# Trials of an 86-residue minibinder against a carboxymuconolactone decarboxylase-like protein

The target is a carboxymuconolactone decarboxylase-like domain-containing protein from Burkholderiaceae.

Target sequence: MQAALSRTLDARTRERIALAVSEVNGCQYCISAHTYLGHYFLKLIPEEMTLNRAGRSLDPEAEAAVKFARSVSISRGRVETAELSNVRASGYSDAQIVEIIALCAEVFLTNLLANVFEIKPDFLKM

Starting binder: SPQKVFPDKSISFGKQIVEPLSENASDSTKKELKKILDELIDAMNAAYDVADANKDTLTDSSLEDLALEFTDINNKYLLKMVLAVL

Predicted structure:
């Protein structure tokens, strides 16, 4: 599924989500790639990206999205009703919530391919 | 250029995925995977070339758009590679 066709989330929040999902799935290649993208293209500072990997953010609105994405990834979609209510209350439309879910799946495909085929993180050796 | 590293590494990732997918594939599937990889390379280089040609006018917004473009290209062609082996 290409989440790009319904993109309404800002690029920084999409990247924050990619870091959180990649951390859940243990994809070091993906973590390094998204850290690089976040740093050089999106001006995410190291503190922010460390938080994003843990399902957090310095930006309160983005934090709701990132926390939700982490929960979706850990539970494989079996989130609590309160978690869905919380992301709605933080200002995300149902279309944006579907976009978050789609992004979790998109990142997960890449995470699995990189892990299964043992792709090494070479962004760390810039 | 920092803006060239991500597309170059994305191309490298594509090559590393195509290799095991090709190992036991039919000749026609191998040819299709090679074509998809070549298209990925062309798309990444074309996106970079446009950004490089306009490097003196890059803004935070244009860098965000470029990040989205690179990830969209990567995801599009990765999915194409997966579908090619089905």
């Amino acid at each position: 599924m290409q989440a790009a066709l319904s993109r309404t989330l800002d690029a920084r929040t999409r990247e924050r989500i990619a870091l959180a999902v990649s951390e859940v799935n243990g994809c070091q290649y993906c973590i390094s790639a998204h850290t690089y993208l976040g740093h050089y293209f999106l001006k995410l500072i190291p503190e922010e990206m460390t938080l994003n990997r843990a399902g957090r953010s310095l930006d309160p609105e983005a934090e709701a999205a990132v926390k939700f994405a982490r929960s979706v990834s850990i539970s494989r979609g079996r989130v609590e009703t309160a978690e869905l209510s919380n992301v709605r209350a933080s200002g995300y439309s149902d279309a944006q919530i579907v976009e978050i879910i789609a992004l979790c799946a998109e990142v997960f495909l890449t995470n699995l391919l990189a892990n299964v085929f043992e792709i090494k993180p070479d962004f760390l050796k810039m | 250029s920092p803006q060239k590293v991500f597309p170059d590494k994305s191309i490298s990732f594509g090559k590393q995925i195509v290799e095991p997918l090709s190992e036991n594939a039919s000749d026609s599937t191998k040819k299709e995977l090679k074509k998809i990889l070549d298209e990925l390379i062309d798309a990444m280089n074309a996106a970079y070339d446009v950004a490089d040609a306009n490097k003196d006018t890059l803004t935070d917004s244009s860098l965000e758009d470029l990040a989205l473009e690179f990830t969209d290209i990567n995801n599009k062609y990765l999915l194409k590679m997966v579908l090619a082996v089905l």

All structures and binding outcomes here are computed, not measured.

## Trial 1: Pro2 to Asp

In the binder's first helix, Pro2 rests against target Tyr40, and its backbone hydrogen-bonds to target Tyr36. Would Pro2 to Asp help or hurt the predicted interaction?

Result: It hurts, by a large margin. Asp2 keeps both contacts, but binder Asp60 loses its salt bridge to target Lys43, and binder Leu63 leaves target Phe41. Proline's rigid ring may help position the binder, though the local contacts do not explain the drop. The starting design remains the baseline, the best design so far.

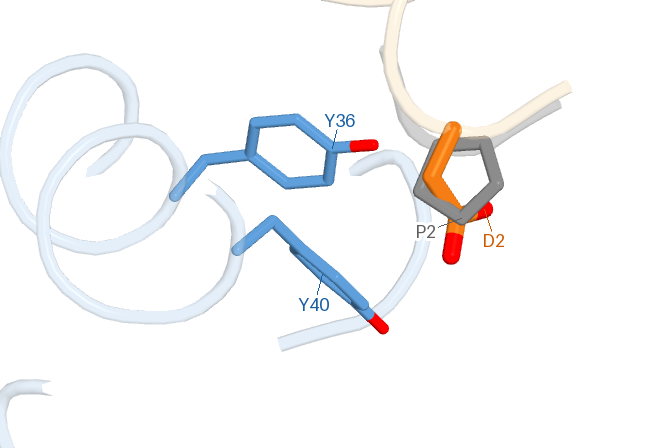
Pro2 to Asp beside target Tyr36 and Tyr40, with the old side chain gray, the new one orange and target residues blue. These views use one predicted model apiece and draw its polar contacts as dashes; the text counts only contacts that most of the models share.

## Trial 2: Leu79 to Met

Leu79, in the binder's third helix, has no lasting contact with the target. Is the Leu79 to Met variant worth pursuing?

Result: No, it is predicted to bind far worse, and no reliable bound arrangement emerges. Interface contacts offer no explanation; the more flexible methionine may support the binder's own fold less well.

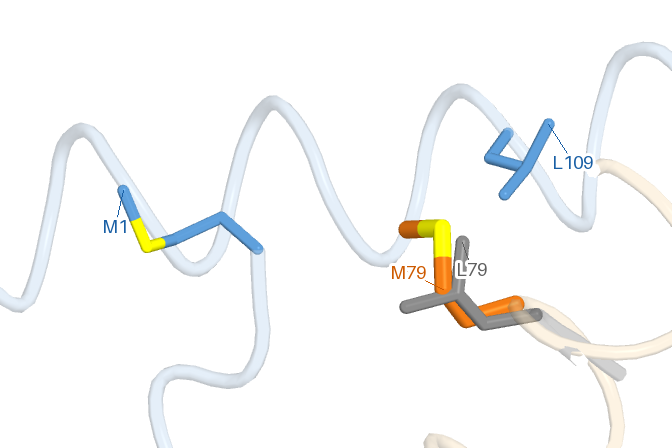
Leu79 to Met overlaid on the baseline pose, with target Met1 and Leu109.

## Trial 3: Val5 to Glu and Phe6 to Ile

In the first helix, Val5 touches target Tyr36, while Phe6 lies against target Ala33, Leu37 and Phe123. Should we expect Val5 to Glu with Phe6 to Ile to boost binding?

Result: No, expect a steep decline. The variant cannot be placed on the target with confidence. Adding a charge and removing an aromatic ring could each disturb this largely nonpolar patch, and the trial cannot separate them.

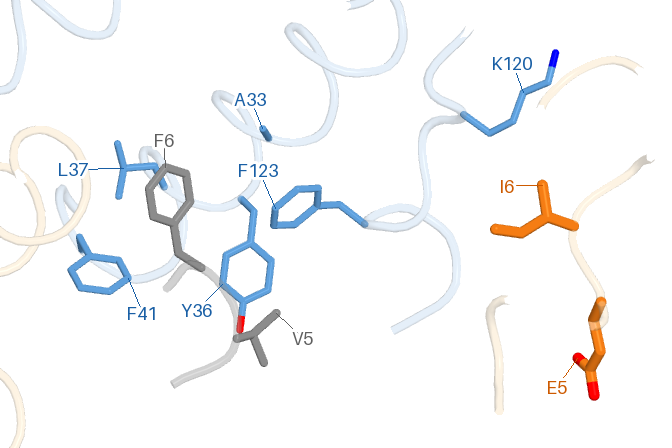
Val5 to Glu and Phe6 to Ile overlaid on the baseline pose, with target Ala33, Tyr36, Leu37, Phe41, Lys120 and Phe123.

## Trial 4: Phe6 to Glu and Phe13 to Leu

Phe6 covers target Ala33, Leu37 and Phe123. Farther along the same helix, Phe13 sits among target Tyr29, Thr110, Ala114 and Ile119. Which way do Phe6 to Glu and Phe13 to Leu together shift predicted affinity?

Result: Sharply downward, leaving the binding mode uncertain. Losing two rings probably removes much nonpolar packing, but neither mutation can be blamed individually from this pair.

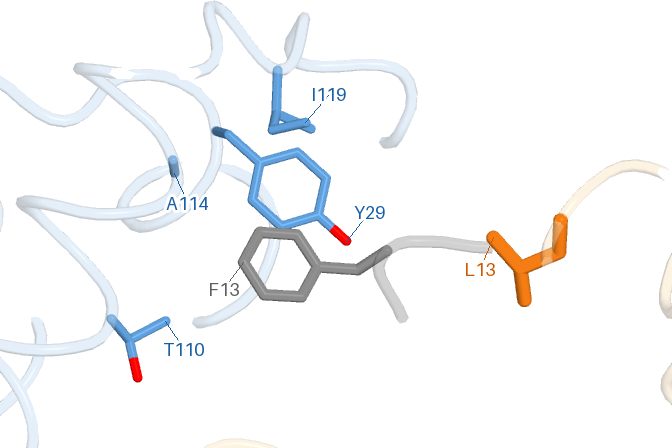
Phe13 to Leu overlaid on the baseline pose, with target Tyr29, Thr110, Ala114 and Ile119.

## Trial 5: Phe13 to Tyr

Phe13 again starts out against target Tyr29, Thr110, Ala114 and Ile119. How does Phe13 to Tyr look for predicted binding?

Result: Unremarkable, with binding about unchanged. Tyr13 keeps all four partners and adds a hydrogen bond to the backbone of target Thr110. Binder Phe6 gains contact with target Phe41, while Pro2 trades its hydrogen bond to target Tyr36 for packing. The new bond may only repay the cost of taking a hydroxyl out of water. The baseline keeps Phe13.

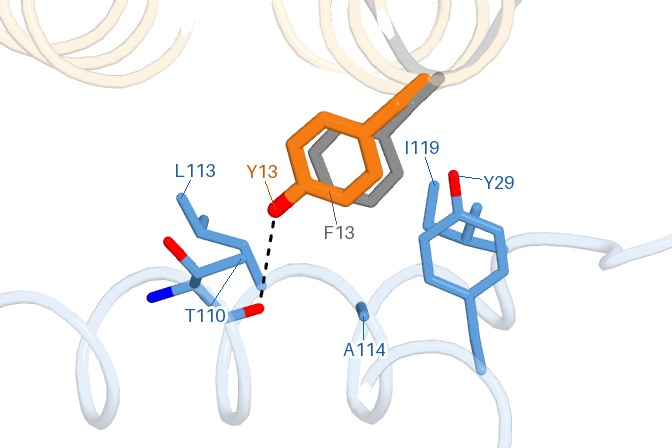
Phe13 to Tyr among target Tyr29, Thr110, Leu113, Ala114 and Ile119.

## Trial 6: Phe70 to His

Phe70, in the third helix, leans on target Phe41. Briefly, what does Phe70 to His do to predicted binding?

Result: It impairs it severely, and no dependable complex is modelled. Histidine is smaller and more polar, so it is probably a poorer partner for the target's hydrophobic ring.

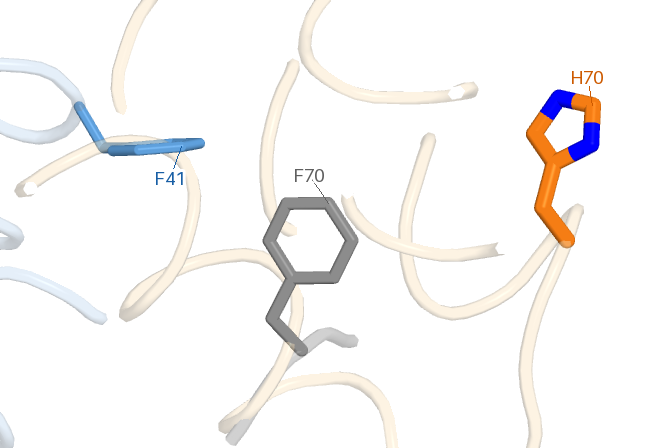
Phe70 to His overlaid on the baseline pose, with target Phe41.

## Trial 7: Gln16 to Arg

Gln16, in the first helix, lies against Ile119 in a target loop. Would Gln16 to Arg help or hurt the predicted interaction?

Result: It hurts greatly, and the binder's placement becomes unclear. Arginine's extra length may be hard to accommodate beside Ile119.

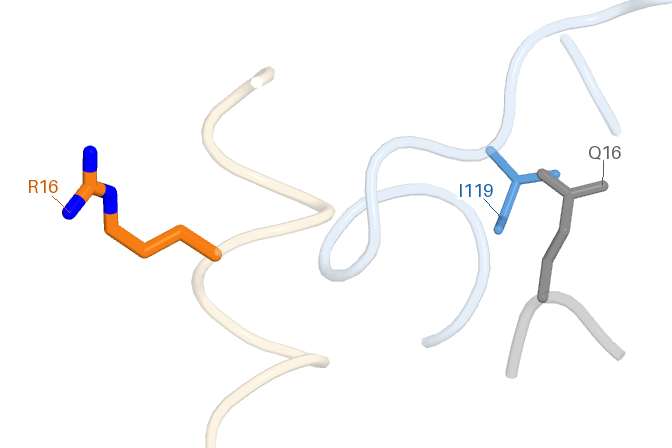
Gln16 to Arg overlaid on the baseline pose, with target Ile119.

## Trial 8: Lys76 to Gly

Lys76, in the third helix, only grazes target Gln2. Is the Lys76 to Gly variant worth pursuing?

Result: No, predicted binding is far worse, with no convincing docked structure. So faint a contact hardly accounts for that. Glycine tends to destabilize helices, and may loosen the stretch carrying the binder's interface residues Asn75 and Leu78.

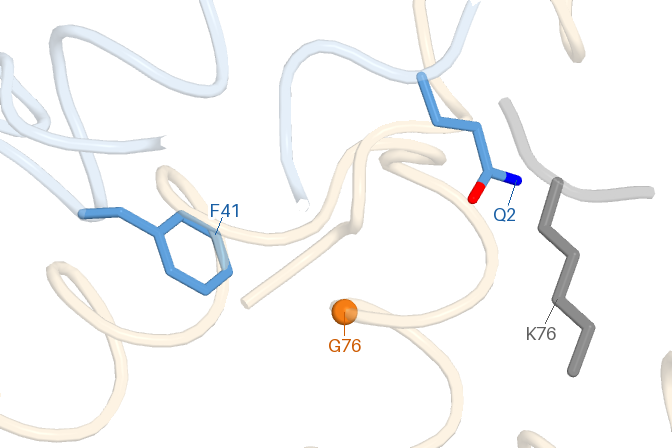
Lys76 to Gly overlaid on the baseline pose, with target Gln2 and Phe41.

## Trial 9: Leu21 to Trp

Leu21, in the first helix, meets target Phe117. Should we expect Leu21 to Trp to boost binding?

Result: No, expect a large decline. The variant finds no well-defined position on the target. Tryptophan is hydrophobic too, but its double ring is probably too bulky for the space leucine fills.

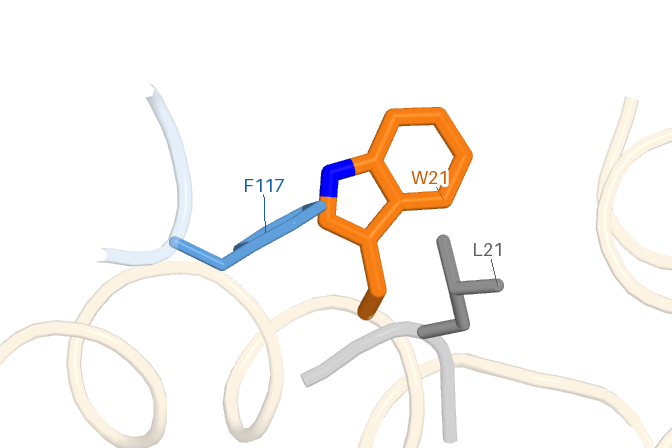
Leu21 to Trp overlaid on the baseline pose, with target Phe117.

## Trial 10: Pro2 to Ile

The baseline's Pro2 contacts target Tyr36 and Tyr40. Which way does Pro2 to Ile shift predicted affinity?

Result: Downward. Ile2 holds no consistent contact. Binder Gln3 leaves target Phe41 to hydrogen-bond with Tyr36, which binder Phe6 now also touches. Since charged and nonpolar replacements both fall short, proline's shape probably matters more than its hydrophobicity.

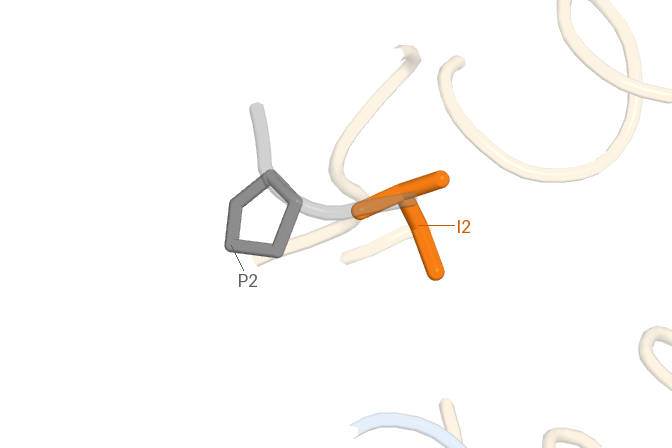
Pro2 to Ile, with the old binder overlaid on the new pose and no target residue near enough to draw.

## Trial 11: Gln16 to Met

Gln16 has a single target partner, Ile119. How does Gln16 to Met look for predicted binding?

Result: Very poor, with no trustworthy bound structure. A nonpolar side chain might seem a natural match for isoleucine, yet methionine fares badly, as arginine does. Both lack glutamine's amide, which may have a role the contacts do not reveal.

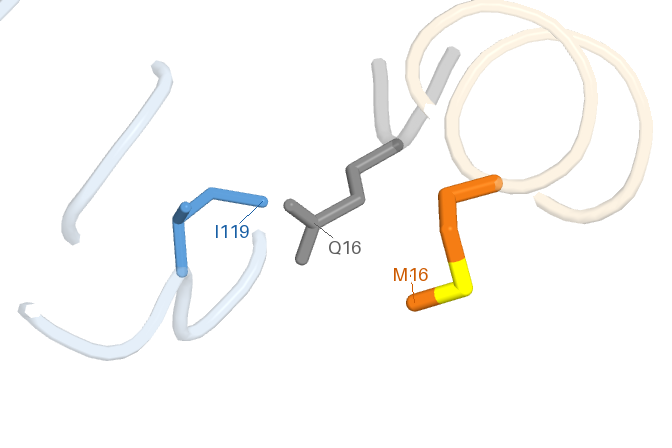
Gln16 to Met overlaid on the baseline pose, with target Ile119.

## Trial 12: Phe6 to Glu

Phe6, which spans target Ala33, Leu37 and Phe123, now changes alone. Briefly, what does Phe6 to Glu do to predicted binding?

Result: It impairs it heavily, and the complex is no longer confidently modelled. A carboxylate is probably costly to bury on this nonpolar surface. This mutation is enough for a loss like that in trial 4, so the effect of Phe13 to Leu remains unknown.

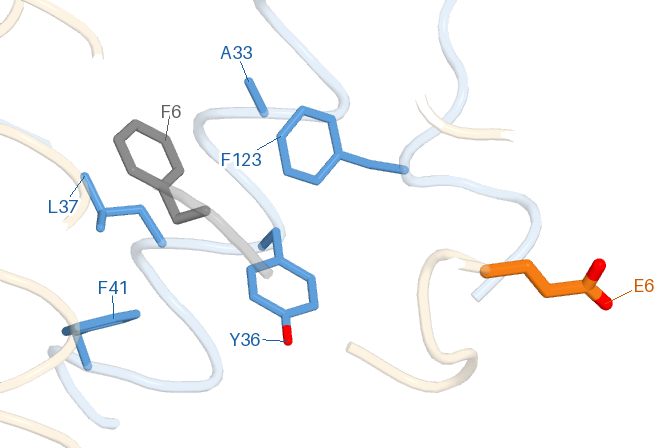
Phe6 to Glu overlaid on the baseline pose, with target Ala33, Tyr36, Leu37, Phe41 and Phe123.

## Trial 13: Lys34 to Gln

Lys34, in the binder's second helix, makes no regular contact with the target. Would Lys34 to Gln help or hurt the predicted interaction?

Result: It helps, and the variant becomes the baseline. Gln34 also stays off the target, so contacts do not explain the gain. Removing a positive charge may act indirectly, through the binder's fold or overall charge.

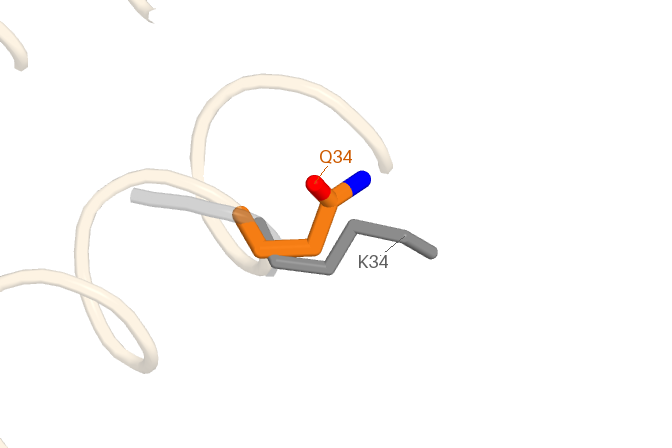
Lys34 to Gln, with no target residue near enough to draw.

## Trial 14: Lys9 to Arg

In this baseline, the backbone of Lys9, in the first helix, hydrogen-bonds to target Tyr29. Is the Lys9 to Arg variant worth pursuing?

Result: No, it is predicted to bind worse. Arg9 keeps that bond and adds contact with target Ala33. Binder Gln16 gains a hydrogen bond to the backbone of target Lys120, but binder Leu21 loses target Phe117. The larger side chain may nudge the helix out of its favored position.

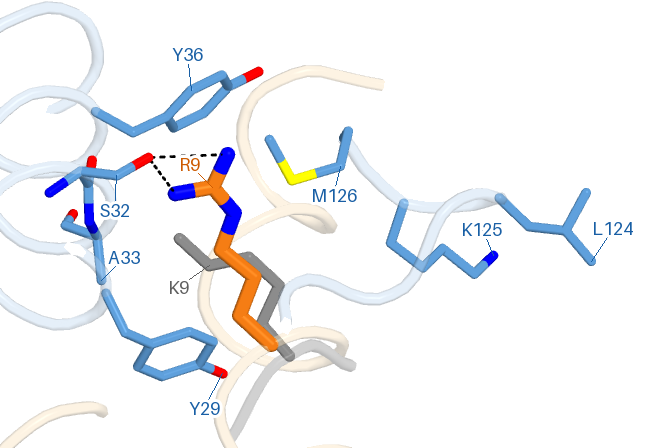
Lys9 to Arg with target Tyr29, Ser32, Ala33, Tyr36, Leu124, Lys125 and Met126.

## Trial 15: Val5 to Leu

Val5 sits against target Tyr36. Should we expect Val5 to Leu to boost binding?

Result: No, expect a decline. Leu5 does not hold on to Tyr36. Binder Phe13 and Gln16 gain hydrogen bonds to target Tyr29 and Lys120, respectively, but binder Gln3, Phe6 and Leu78 lose target Phe41, Ala33 and Thr110, respectively. Compact valine seems to fit better, and the added bonds apparently do not make up for lost packing.

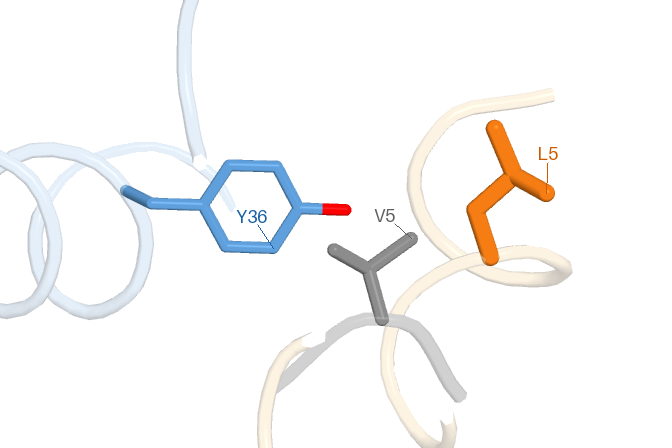
Val5 to Leu beside target Tyr36.

## Trial 16: Pro20 to Asn

Pro20, late in the first helix, touches target Phe117. Which way does Pro20 to Asn shift predicted affinity?

Result: Upward, and Asn20 joins Gln34 in the baseline. It still touches Phe117, while binder Ile17 loses target Leu113. With no contact gained, the benefit may lie in the backbone: asparagine supplies the amide hydrogen that proline lacks, which could relieve strain in the helix.

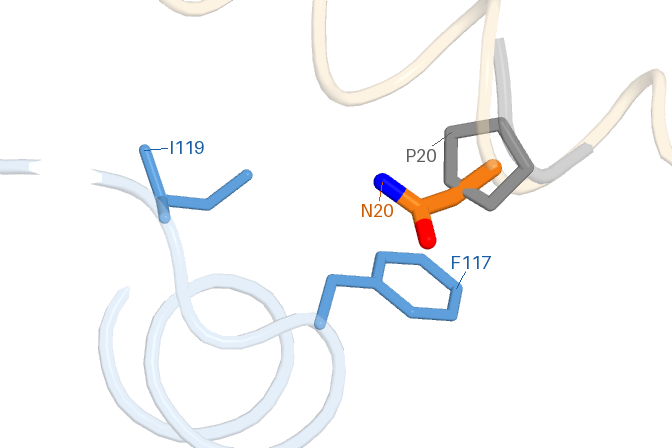
Pro20 to Asn with target Phe117 and Ile119.

## Trial 17: Lys9 to Arg with Gln34 and Asn20 in place

Lys9 now lies along target Asp122 and Phe123, forming a salt bridge with Asp122. How does Lys9 to Arg look for predicted binding in this setting?

Result: Poor; binding deteriorates. Arg9 gives up those partners, hydrogen-bonding to target Tyr29 and Ser32 and touching Ala33 instead. Binder Phe6 loses target Phe41 and Phe123. In both arginine trials, contact with Ala33 comes with lost hydrophobic packing elsewhere, suggesting that matching lysine's charge is not enough.

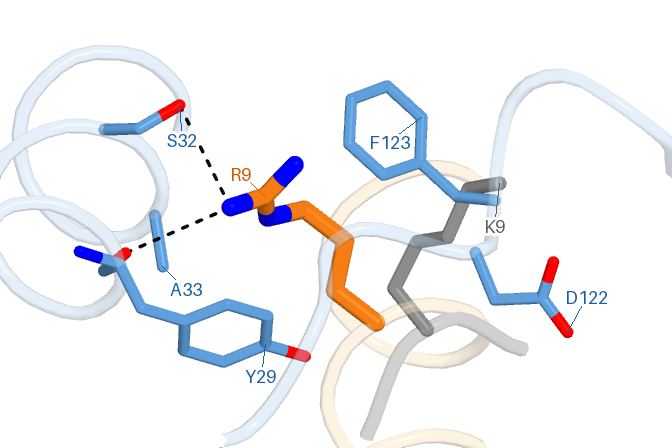
Lys9 to Arg with target Tyr29, Ser32, Ala33, Asp122 and Phe123.

## Trial 18: Leu66 to Trp

Leu66, in the third helix, is one of several binder residues around target Phe41. Briefly, what does Leu66 to Trp do to predicted binding?

Result: It impairs it. Trp66 still meets Phe41 but gains no new partner. The contacts give no clear cause, though the added bulk may crowd an already well-covered spot.

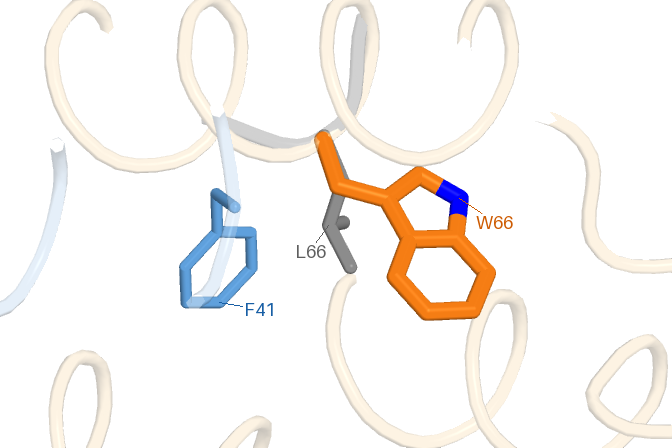
Leu66 to Trp beside target Phe41.

## Trial 19: Ser12 to Lys and Ser28 to Asp

Neither Ser12, in the first helix, nor Ser28, in the second, has a stable target contact. Would Ser12 to Lys with Ser28 to Asp help or hurt the predicted interaction?

Result: The pair helps, and both enter the baseline. Lys12 reaches target Asp122 and forms a salt bridge, while Asp28 stays off the target. The bridge is a plausible cause, but neither mutation is tested alone, so the credit is shared.

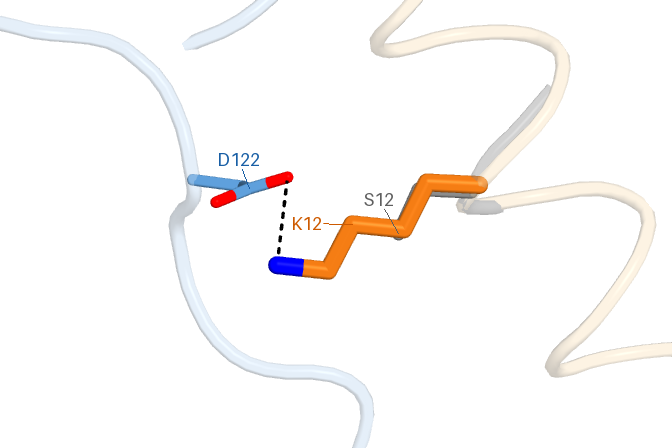
Ser12 to Lys beside target Asp122.

## The final design

The best design carries Ser12 to Lys, Pro20 to Asn, Ser28 to Asp and Lys34 to Gln. It is predicted to bind far better than the starting design, with a confidently modelled interface.

Final binder: SPQKVFPDKSIKFGKQIVENLSENASDDTKKELQKILDELIDAMNAAYDVADANKDTLTDSSLEDLALEFTDINNKYLLKMVLAVL

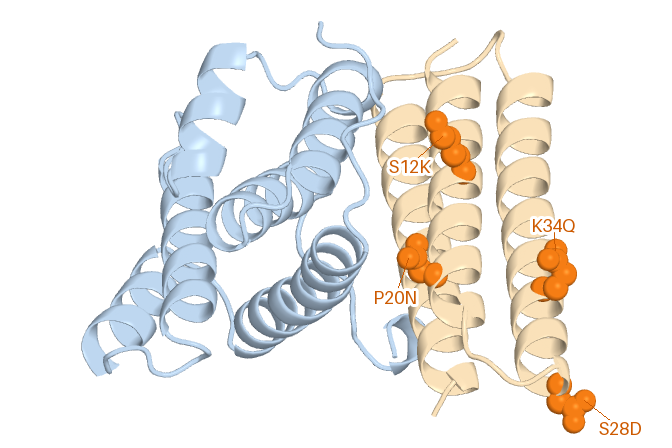
The whole final complex, with the target pale blue, the binder pale orange and the side chains that differ from the start as orange spheres.

## What this target wants from a binder

The predictions favor snug nonpolar packing from the binder's first and third helices. Phe6 covers target Ala33, Tyr36, Leu37, Phe41 and Phe123, with rigid Pro2 and compact Val5 alongside. Phe13 sits among target Tyr29, Thr110, Ala114 and Ile119, where tyrosine does about as well. Binder Leu63, Leu66, Ala67 and Phe70 surround target Phe41, and Leu78 meets target Thr110 and Leu113. Around target Phe117 and Ile119, the favored binder residues are Gln16, Ile17, Asn20 and Leu21.

Complementary polar groups complete the modelled interface. Binder Lys9 and Lys12 pair with target Asp122. Binder Asp60, Asp72 and Asn75 pair with target Lys43, Arg7 and Glu106, respectively, though these three binder positions are never varied.

The predictions disfavor a charge at binder position 6, histidine at 70, extra bulk at 5, 9, 21 or 66, glycine at 76, and the replacements tried for Pro2 and Gln16. Positions off the interface count too, with glutamine preferred to lysine at 34 and leucine to methionine at 79. Added hydrogen bonds bring no predicted gain when existing packing is lost.